# Mutating a helical minibinder against a WXG100 protein

The target was a WXG100 family protein from Eubacteriales, a member of a group associated with type VII secretion. The binding site ran along its long helices and took in the loop between them, offering a strip of hydrophobic side chains bordered by charged and polar ones. The binder was a 94-residue, three-helix miniprotein. Nothing was tested at the bench, so all structures and effects on binding are model predictions.

Target sequence: MGKMEINPDKLYEASSRLSKLGAAIQQQITTLNEVGKGVEKGWKSSNSILFMEQIDVTKKNMDKLGSVTIDLAGKLQKIAQAAEETEKQNATLFGHGAGVAGGGSSGGGGASWASLN

Starting binder: DRDERKVERAERKLRRLERKAERNIDDSTLAEALELALEVLEYGDDMLKELKGLIKALKHEPKIAEIADKAFDNGEDKNDELREQIREVVEELR

Here is the predicted structure of the unmutated complex.
Amino acid sequence: MGKMEINPDKLYEASSRLSKLGAAIQQQITTLNEVGKGVEKGWKSSNSILFMEQIDVTKKNMDKLGSVTIDLAGKLQKIAQAAEETEKQNATLFGHGAGVAGGGSSGGGGASWASLN
Amino acid sequence: DRDERKVERAERKLRRLERKAERNIDDSTLAEALELALEVLEYGDDMLKELKGLIKALKHEPKIAEIADKAFDNGEDKNDELREQIREVVEELR
């Protein structure tokens, strides 16, 4: 729980955009599979072997990009979930009181955001 | 391969950002991650354009070239839309 105060909605939105990127990359891989099937059936020259190898390399590269993108999206979502869980724990500790950042909590001195972090 | 090295570099940068986000995440770190995502999208586009160029050299396979051209053009349009959406979030984080 080493994270600073951040709006969970920003984390969820960034995670959504990264997930959309992963889906776009997966669609490109699907397209490459379709082109590869066409080449295997219709192209009878030695150049087709070189082209198929390039398709396979490109698919592997795109799979790596999609995988790490989806991994980051998942991490951002889990961080947002942890931030919401911390907020729930704070509410329990203060017995339904408002958080220090919202002001009005018992014992708070009027500290600014800078001291929290 | 040059493309492989670029992808491996991007993978390392993304893994580093994952670690950084686990320790301390703020708007700047999130903007950095999304800017790297734009770079990743550009790498994918470049690799597809290279393959599109190879297909154009295959003059004796017009059916394959037509299918691939249509699919690659569709992908470019979708990537442009996503690029703008990511750019908008990056600007909001700054």
């Amino acid at each position: 729980m080493g994270k600073m105060e951040i709006n969970p909605d920003k984390l969820y939105e960034a995670s959504s955009r990264l997930s959309k990127l992963g889906a776009a990359i997966q669609q490109q891989i699907t397209t490459l599979n379709e082109v590869g099937k066409g080449v295997e059936k219709g192209w009878k020259s030695s150049n087709s072997i070189l082209f198929m190898e390039q398709i396979d390399v490109t698919k592997k590269n795109m799979d790596k990009l999609g995988s790490v993108t989806i991994d980051l999206a998942g991490k951002l979502q889990k961080i947002a979930q942890a931030a919401e869980e911390t907020e729930k724990q704070n509410a329990t500790l203060f017995g339904h009181g408002a958080g220090v950042a919202g002001g009005g909590s018992s014992g708070g001195g009027g500290a600014s955001w800078a001291s929290l972090n | 391969d040059r493309d492989e090295r670029k992808v491996e570099r991007a993978e390392r940068k993304l893994r580093r950002l994952e670690r950084k986000a686990e320790r301390n995440i703020d708007d700047s770190t999130l903007a950095e991650a999304l800017e790297l995502a734009l770079e990743v999208l550009e790498y994918g586009d470049d690799m597809l354009k290279e393959l599109k160029g190879l297909i154009k050299a295959l003059k004796h396979e017009p059916k394959i070239a037509e299918i691939a051209d249509k699919a690659f053009d569709n992908g470019e349009d979708k990537n442009d839309e996503l690029r703008e959406q990511i750019r908008e979030v990056v600007e909001e984080l700054r």

Each variant was made from, and compared with, the best design up to that point, called the working design.

## 1. V40M

With V40M, predicted binding fell sharply. Val40, on binder helix 2, had rested against the target's Leu65. The variant could not be placed reliably on the target, so its contacts were unknown. Possibly the longer methionine did not fit a space suited to compact valine.

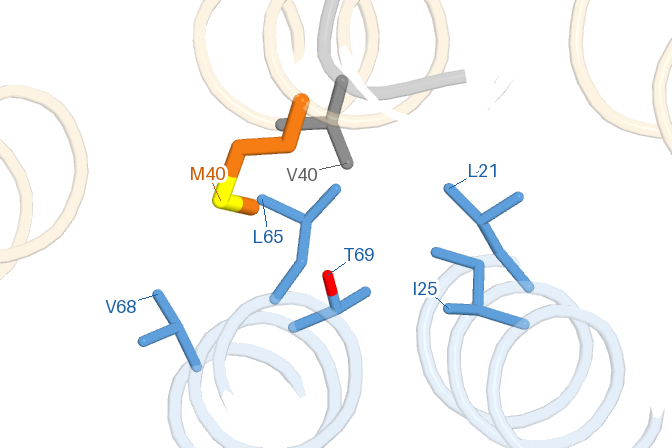
V40M near target Leu21, Leu65 and Val68, with the old side chain gray, the new one orange and target residues blue. The close-ups each come from a single predicted structure, whose polar contacts are dashed; some don't hold up in repeat predictions, and the text doesn't count them.

## 2. G75L

Given G75L, the binder was expected to bind the target better. Gly75, on helix 3, had made no lasting contact, whereas leucine reached target Ala24 and Gln28. It probably filled empty space, and it also favors a helix more than glycine does. The binder shifted, losing the salt bridge from its Asp27 to target Lys10. G75L was carried forward.

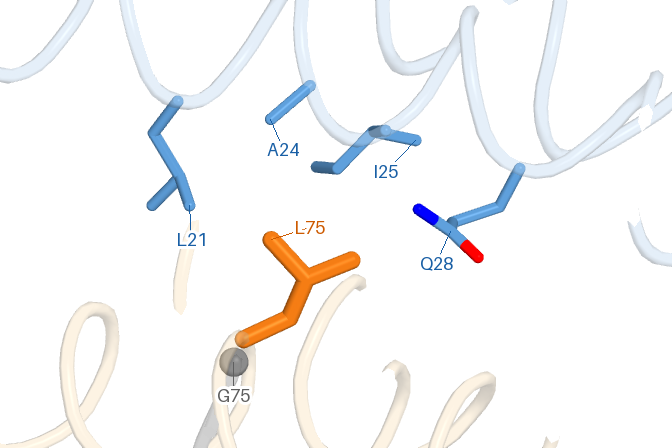
G75L with target Ala24 and Gln28, the old binder overlaid on the new pose.

## 3. H60D

Swapped into the working design, H60D severely impaired modelled binding. His60, in the loop between binder helices 2 and 3, had lain against target Trp43. Aspartate found no stable partner, and the binder moved. In this setting, losing the ring contact without a replacement may have loosened that end of the interface.

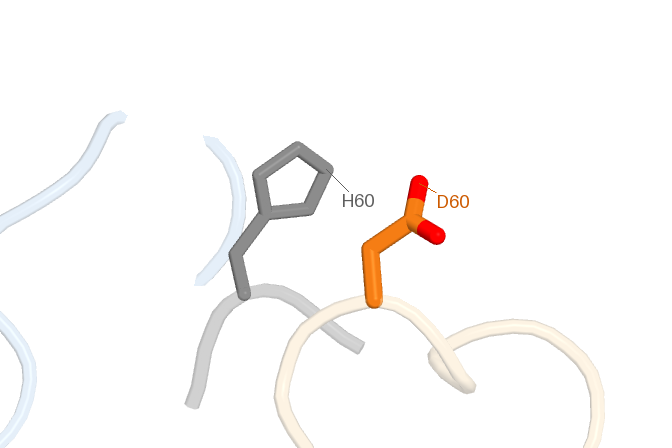
H60D, the old binder overlaid on the new pose, with no target residue near enough to draw.

## 4. A21L

In the model, A21L appeared to leave the binder better at binding the target. Ala21, on helix 1, had no consistent contact, but leucine met target Ile79 and Lys75, whose hydrocarbon stem is a useful packing surface. Binder Leu14 and Leu17 also settled against Lys75, suggesting a more complete hydrophobic patch. A21L joined the working design.

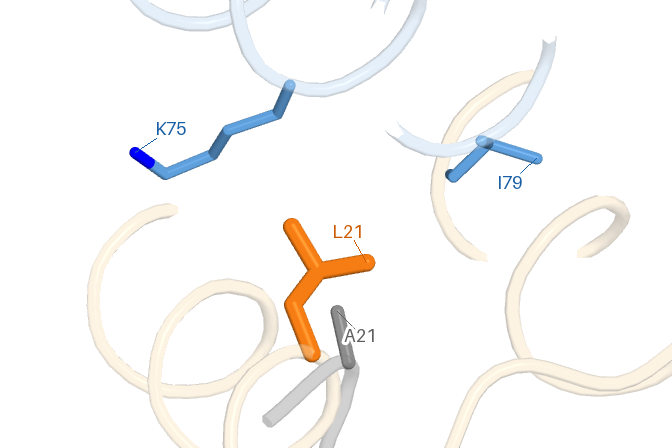
A21L with target Lys75 and Ile79.

## 5. E11Q

Engineering in E11Q made the binder an essentially unchanged partner in the prediction. Glu11, on helix 1, had leaned on target Val68, while glutamine only grazed Val68 and Lys64. Neither the charge nor that contact seemed to matter much, and glutamate was retained.

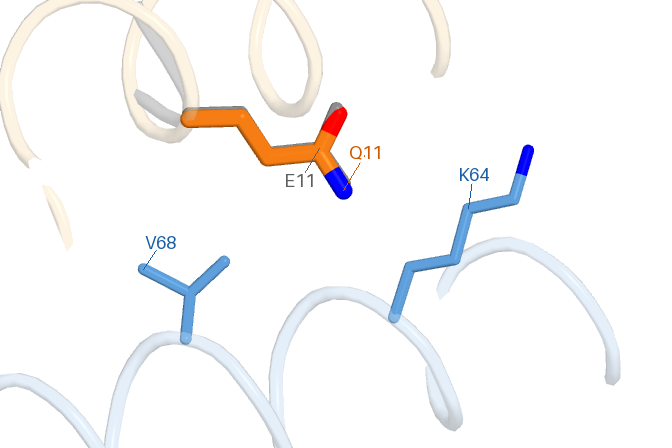
E11Q with target Lys64 and Val68.

## 6. E18M

Introduced into the working design, E18M produced a large loss in computed binding. Glu18, on helix 1, had packed against target Lys75 and formed a salt bridge with it. Methionine touched target Asp71, Leu72 and Lys75, but the binder shifted and its Leu14 and Leu17 left Lys75. Binder Glu22 took over the salt bridge, so lost charge pairing was not a sufficient explanation.

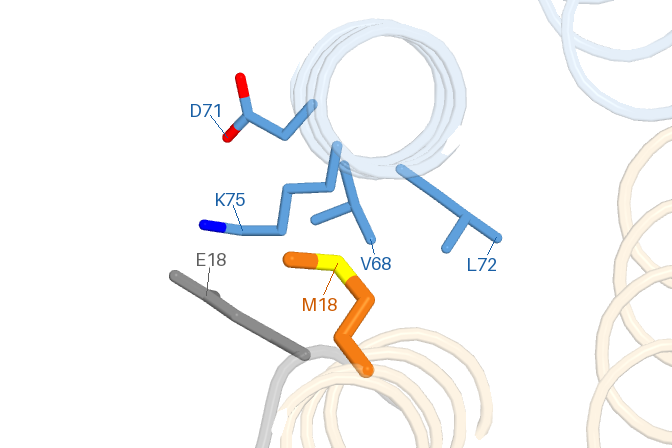
E18M with target Asp71, Leu72 and Lys75, the old binder overlaid on the new pose.

## 7. V89L

What V89L did to predicted binding was lower it greatly. Val89, late in helix 3, had contacted target Lys10, whereas leucine lay against Glu13 and Ala14. The binder changed position and helix 1 lost contacts with target Asp71 and Lys75. The larger side chain may have needed more room than this spot allowed.

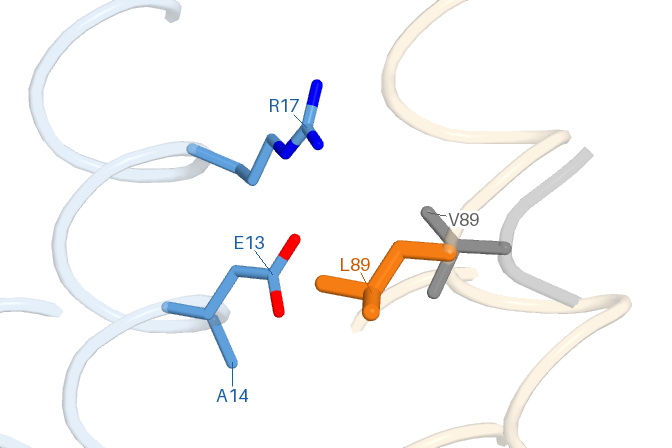
V89L with target Glu13, Ala14 and Arg17, the old binder overlaid on the new pose.

## 8. R23Q

A binder given R23Q was predicted to bind about as well as before. Neither arginine nor glutamine at this helix 1 position engaged the target consistently. Binder Asp27 and Leu30 picked up Trp113 in the target's tail, with no evident benefit. The mutation was not kept.

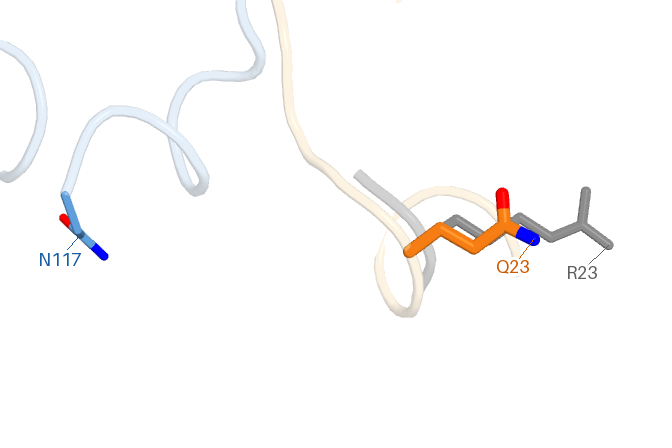
R23Q with target Asn117.

## 9. A33L

Swapping in A33L impaired predicted binding. Ala33, on helix 2, had only brushed target Leu72 and Ile79. Leucine made fuller contact with Leu72 and Leu76, but the binder moved, bringing its Glu18 near the like-charged target Asp71. Leucine was perhaps too bulky here, gaining local packing at a cost to the overall fit.

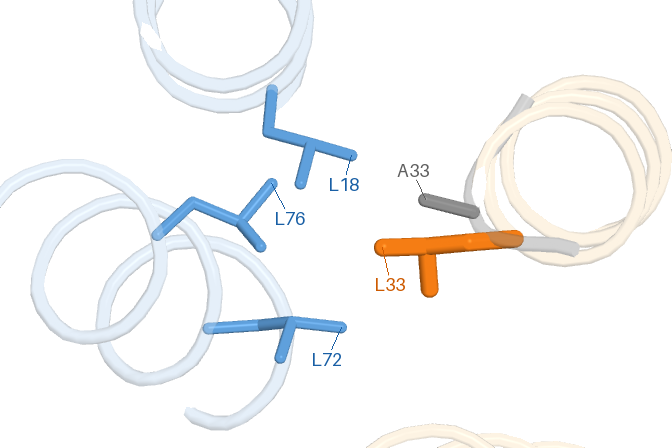
A33L with target Leu18, Leu72 and Leu76, the old binder overlaid on the new pose.

## 10. D27S

In the model, D27S left the binder much worse at binding. Asp27, at the start of helix 2, had sat against target Lys3, while serine scarcely reached Ile6. The pose changed, and binder Leu14, Leu17 and Leu21 all lost target Lys75. An acidic residue plausibly suited both the beginning of a helix and the nearby target lysines.

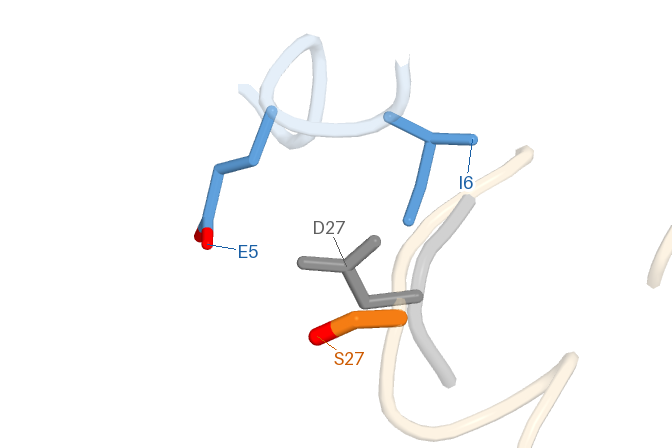
D27S with target Glu5 and Ile6, the old binder overlaid on the new pose.

## 11. E18Q/L51S/L82N

With E18Q/L51S/L82N engineered in, the binder became a far looser predicted partner. Its Glu18 had paired with target Lys75, its Leu51 (helix 2) had nestled among Leu32, Thr58 and Met62, and its Leu82 (helix 3) had met Arg17 and Leu18. No dependable complex emerged. Replacing interface leucines with small polar residues probably removed important packing, but no single mutation could be blamed.

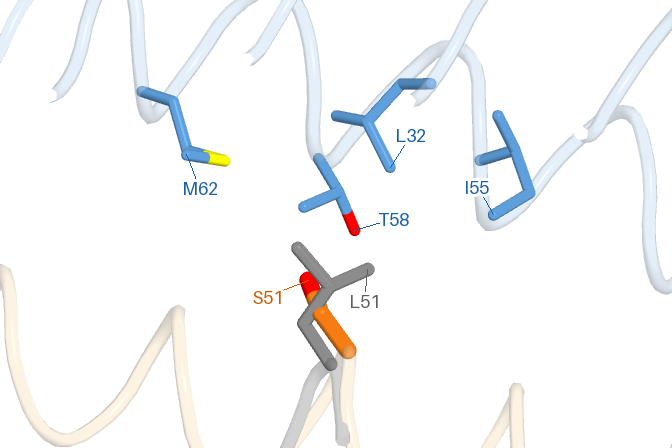
L51S with target Leu32, Ile55, Thr58 and Met62, the variant overlaid on the earlier pose.

## 12. L36I

Introducing L36I caused a steep drop in computed binding. Leu36, on helix 2, had reached target Leu72, but isoleucine held no contact and the binder slid into a different position. The two residues are the same size, so shape was the likely issue: isoleucine branches closer to the backbone.

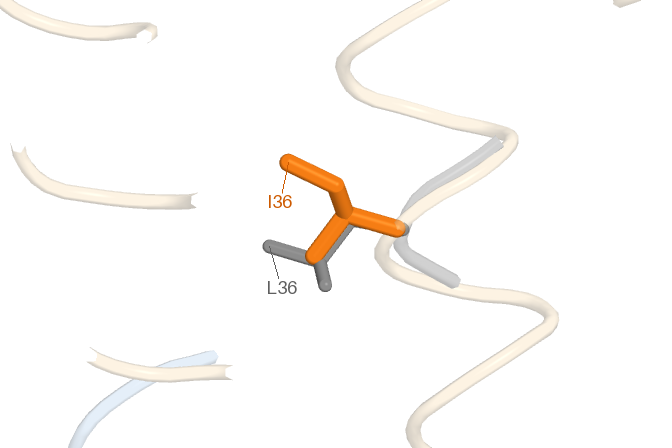
L36I, the old binder overlaid on the new pose, with no target residue near enough to draw.

## 13. L82A

Under L82A, predicted binding went down steeply. Binder Leu82 had lain across target Arg17 and Leu18, whereas alanine touched only Leu21, in a shifted pose. Consistent with the earlier variant containing L82N, this position seemed to need a sizeable hydrophobic side chain.

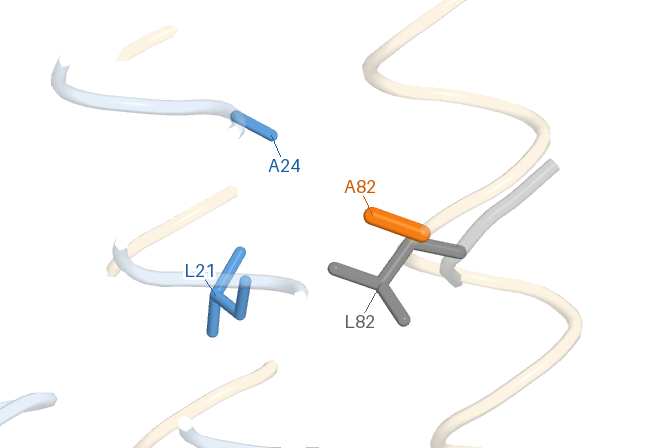
L82A with target Leu21 and Ala24, the old binder overlaid on the new pose.

## 14. E18M/A33V/H60D

Given E18M/A33V/H60D, the binder was expected to bind better. In a shifted pose, its Met18 lay against target Asp71 and Lys75, while its Glu22 supplied the salt bridge that Glu18 had made. Binder Val33 packed against target Leu72, which alanine had only skimmed. Binder Asp60 kept histidine's contact with target Trp43 and added hydrogen bonds to Ser45 and Asn47.

E18M and H60D had each been strongly unfavorable alone, so their effects evidently depended on context. Valine may have supplied moderate bulk where leucine had been excessive, but it was never tried alone and could not be given the credit. All three mutations were carried forward.

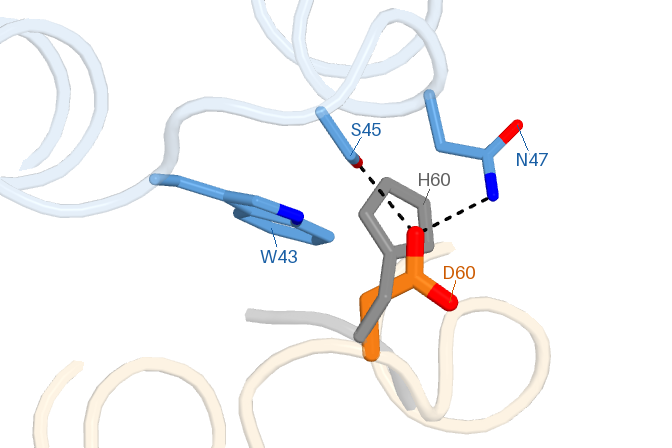
H60D with target Trp43, Ser45 and Asn47, the old binder overlaid on the new pose.

## 15. D26S/Y43V/E91R

Swapped into the new working design, D26S/Y43V/E91R greatly impaired modelled binding. On helix 2, Tyr43 had covered target Leu65, which valine hardly reached. Binder loop position 26 grazed target Ile6 either way, and position 91 on helix 3 had no regular partner before or after. Losing the aromatic ring was a plausible cause, though the mutations were not separated.

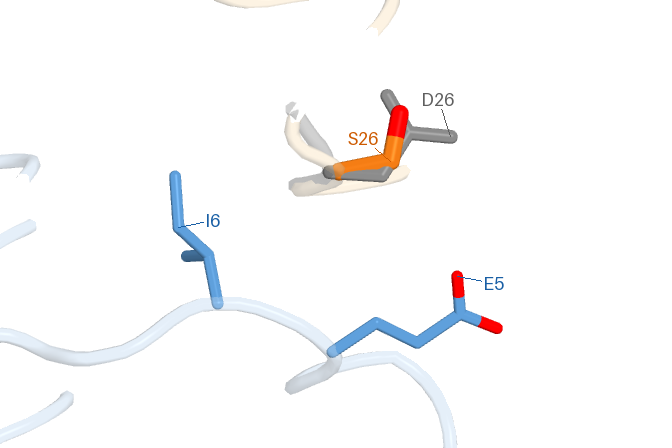
D26S with target Glu5 and Ile6.

## 16. V89L

In this later background, V89L appeared to weaken predicted binding. Binder Val89 had been resting on target Glu13 and Arg17, and leucine instead met Glu13 and Ala14. Binder Leu21 also lost target Lys75 and Leu76. The penalty was milder than before, but both backgrounds favored the smaller valine.

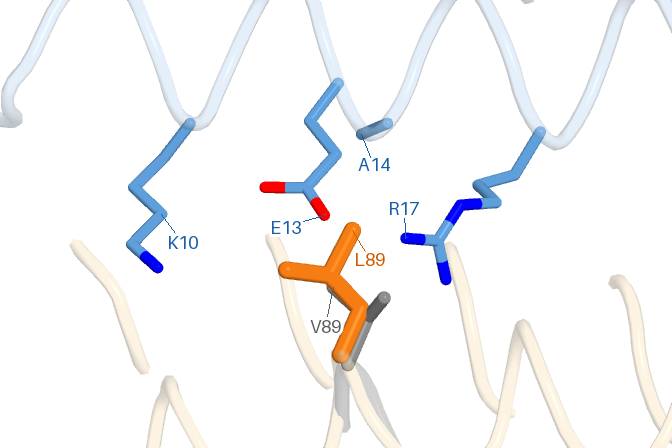
V89L with target Lys10, Glu13, Ala14 and Arg17.

## 17. D3E

Engineered into the binder, D3E made it a looser partner in the model. Asp3, early in helix 1, had lightly touched target Gln54 and Asn61, and glutamate brushed only Asn61. Binder Asp60 lost its hydrogen bond to target Ser45, but the local contacts did not explain the result. Aspartate stayed.

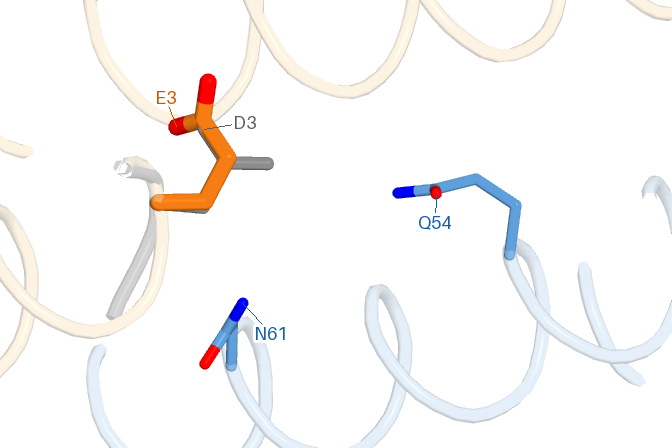
D3E with target Gln54 and Asn61.

## The final design

The best design was variant 14, carrying E18M/A21L/A33V/H60D/G75L. It was predicted to bind far better than the starting binder, with a confidently modelled interface.

Final binder: DRDERKVERAERKLRRLMRKLERNIDDSTLAEVLELALEVLEYGDDMLKELKGLIKALKDEPKIAEIADKAFDNLEDKNDELREQIREVVEELR

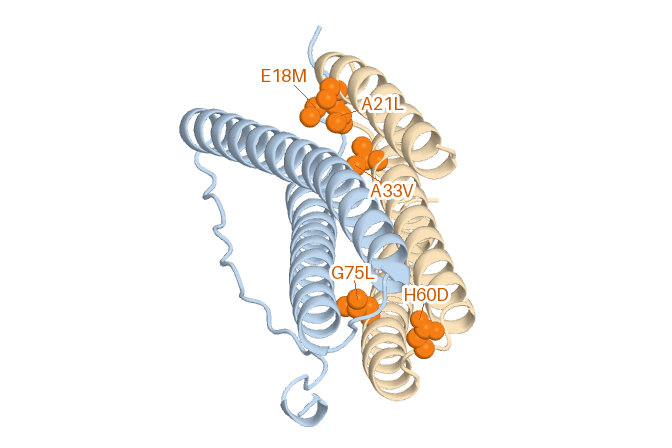
The final complex, target pale blue and binder pale orange, with side chains that differ from the start as orange spheres.

## What this target wants from a binder

The predictions favored hydrophobic coverage along the target's helices. Leucine helped at binder positions that had made no lasting contact: 21, facing target Lys75 and Ile79, and 75, facing Gln28. Among existing contacts, the model preferred Leu36 against target Leu72, Leu82 near Leu21, and compact valines at binder positions 40 and 89. Binder Leu51, among target Leu32, Phe51 and Ile55, and binder Tyr43, over Leu65, also looked worth keeping, although they were changed only alongside other residues.

Around this core, the predictions favored acidic partners for target lysines, with binder Asp27 at Lys10 and Glu22 at Lys75 in the final complex. Binder Asp60, hydrogen-bonded beside target Trp43, and binder Met18 were favored only when introduced together with Val33.

The changes to avoid were extra length at binder positions 40 and 89, leucine at 33, isoleucine at 36, and shortening at 27 or 82. Glutamate at 3 was also disfavored, while positions 11 and 23 tolerated glutamine. Because the binder often shifted as a whole, the predictions favored judging each side chain together with the rest of the design.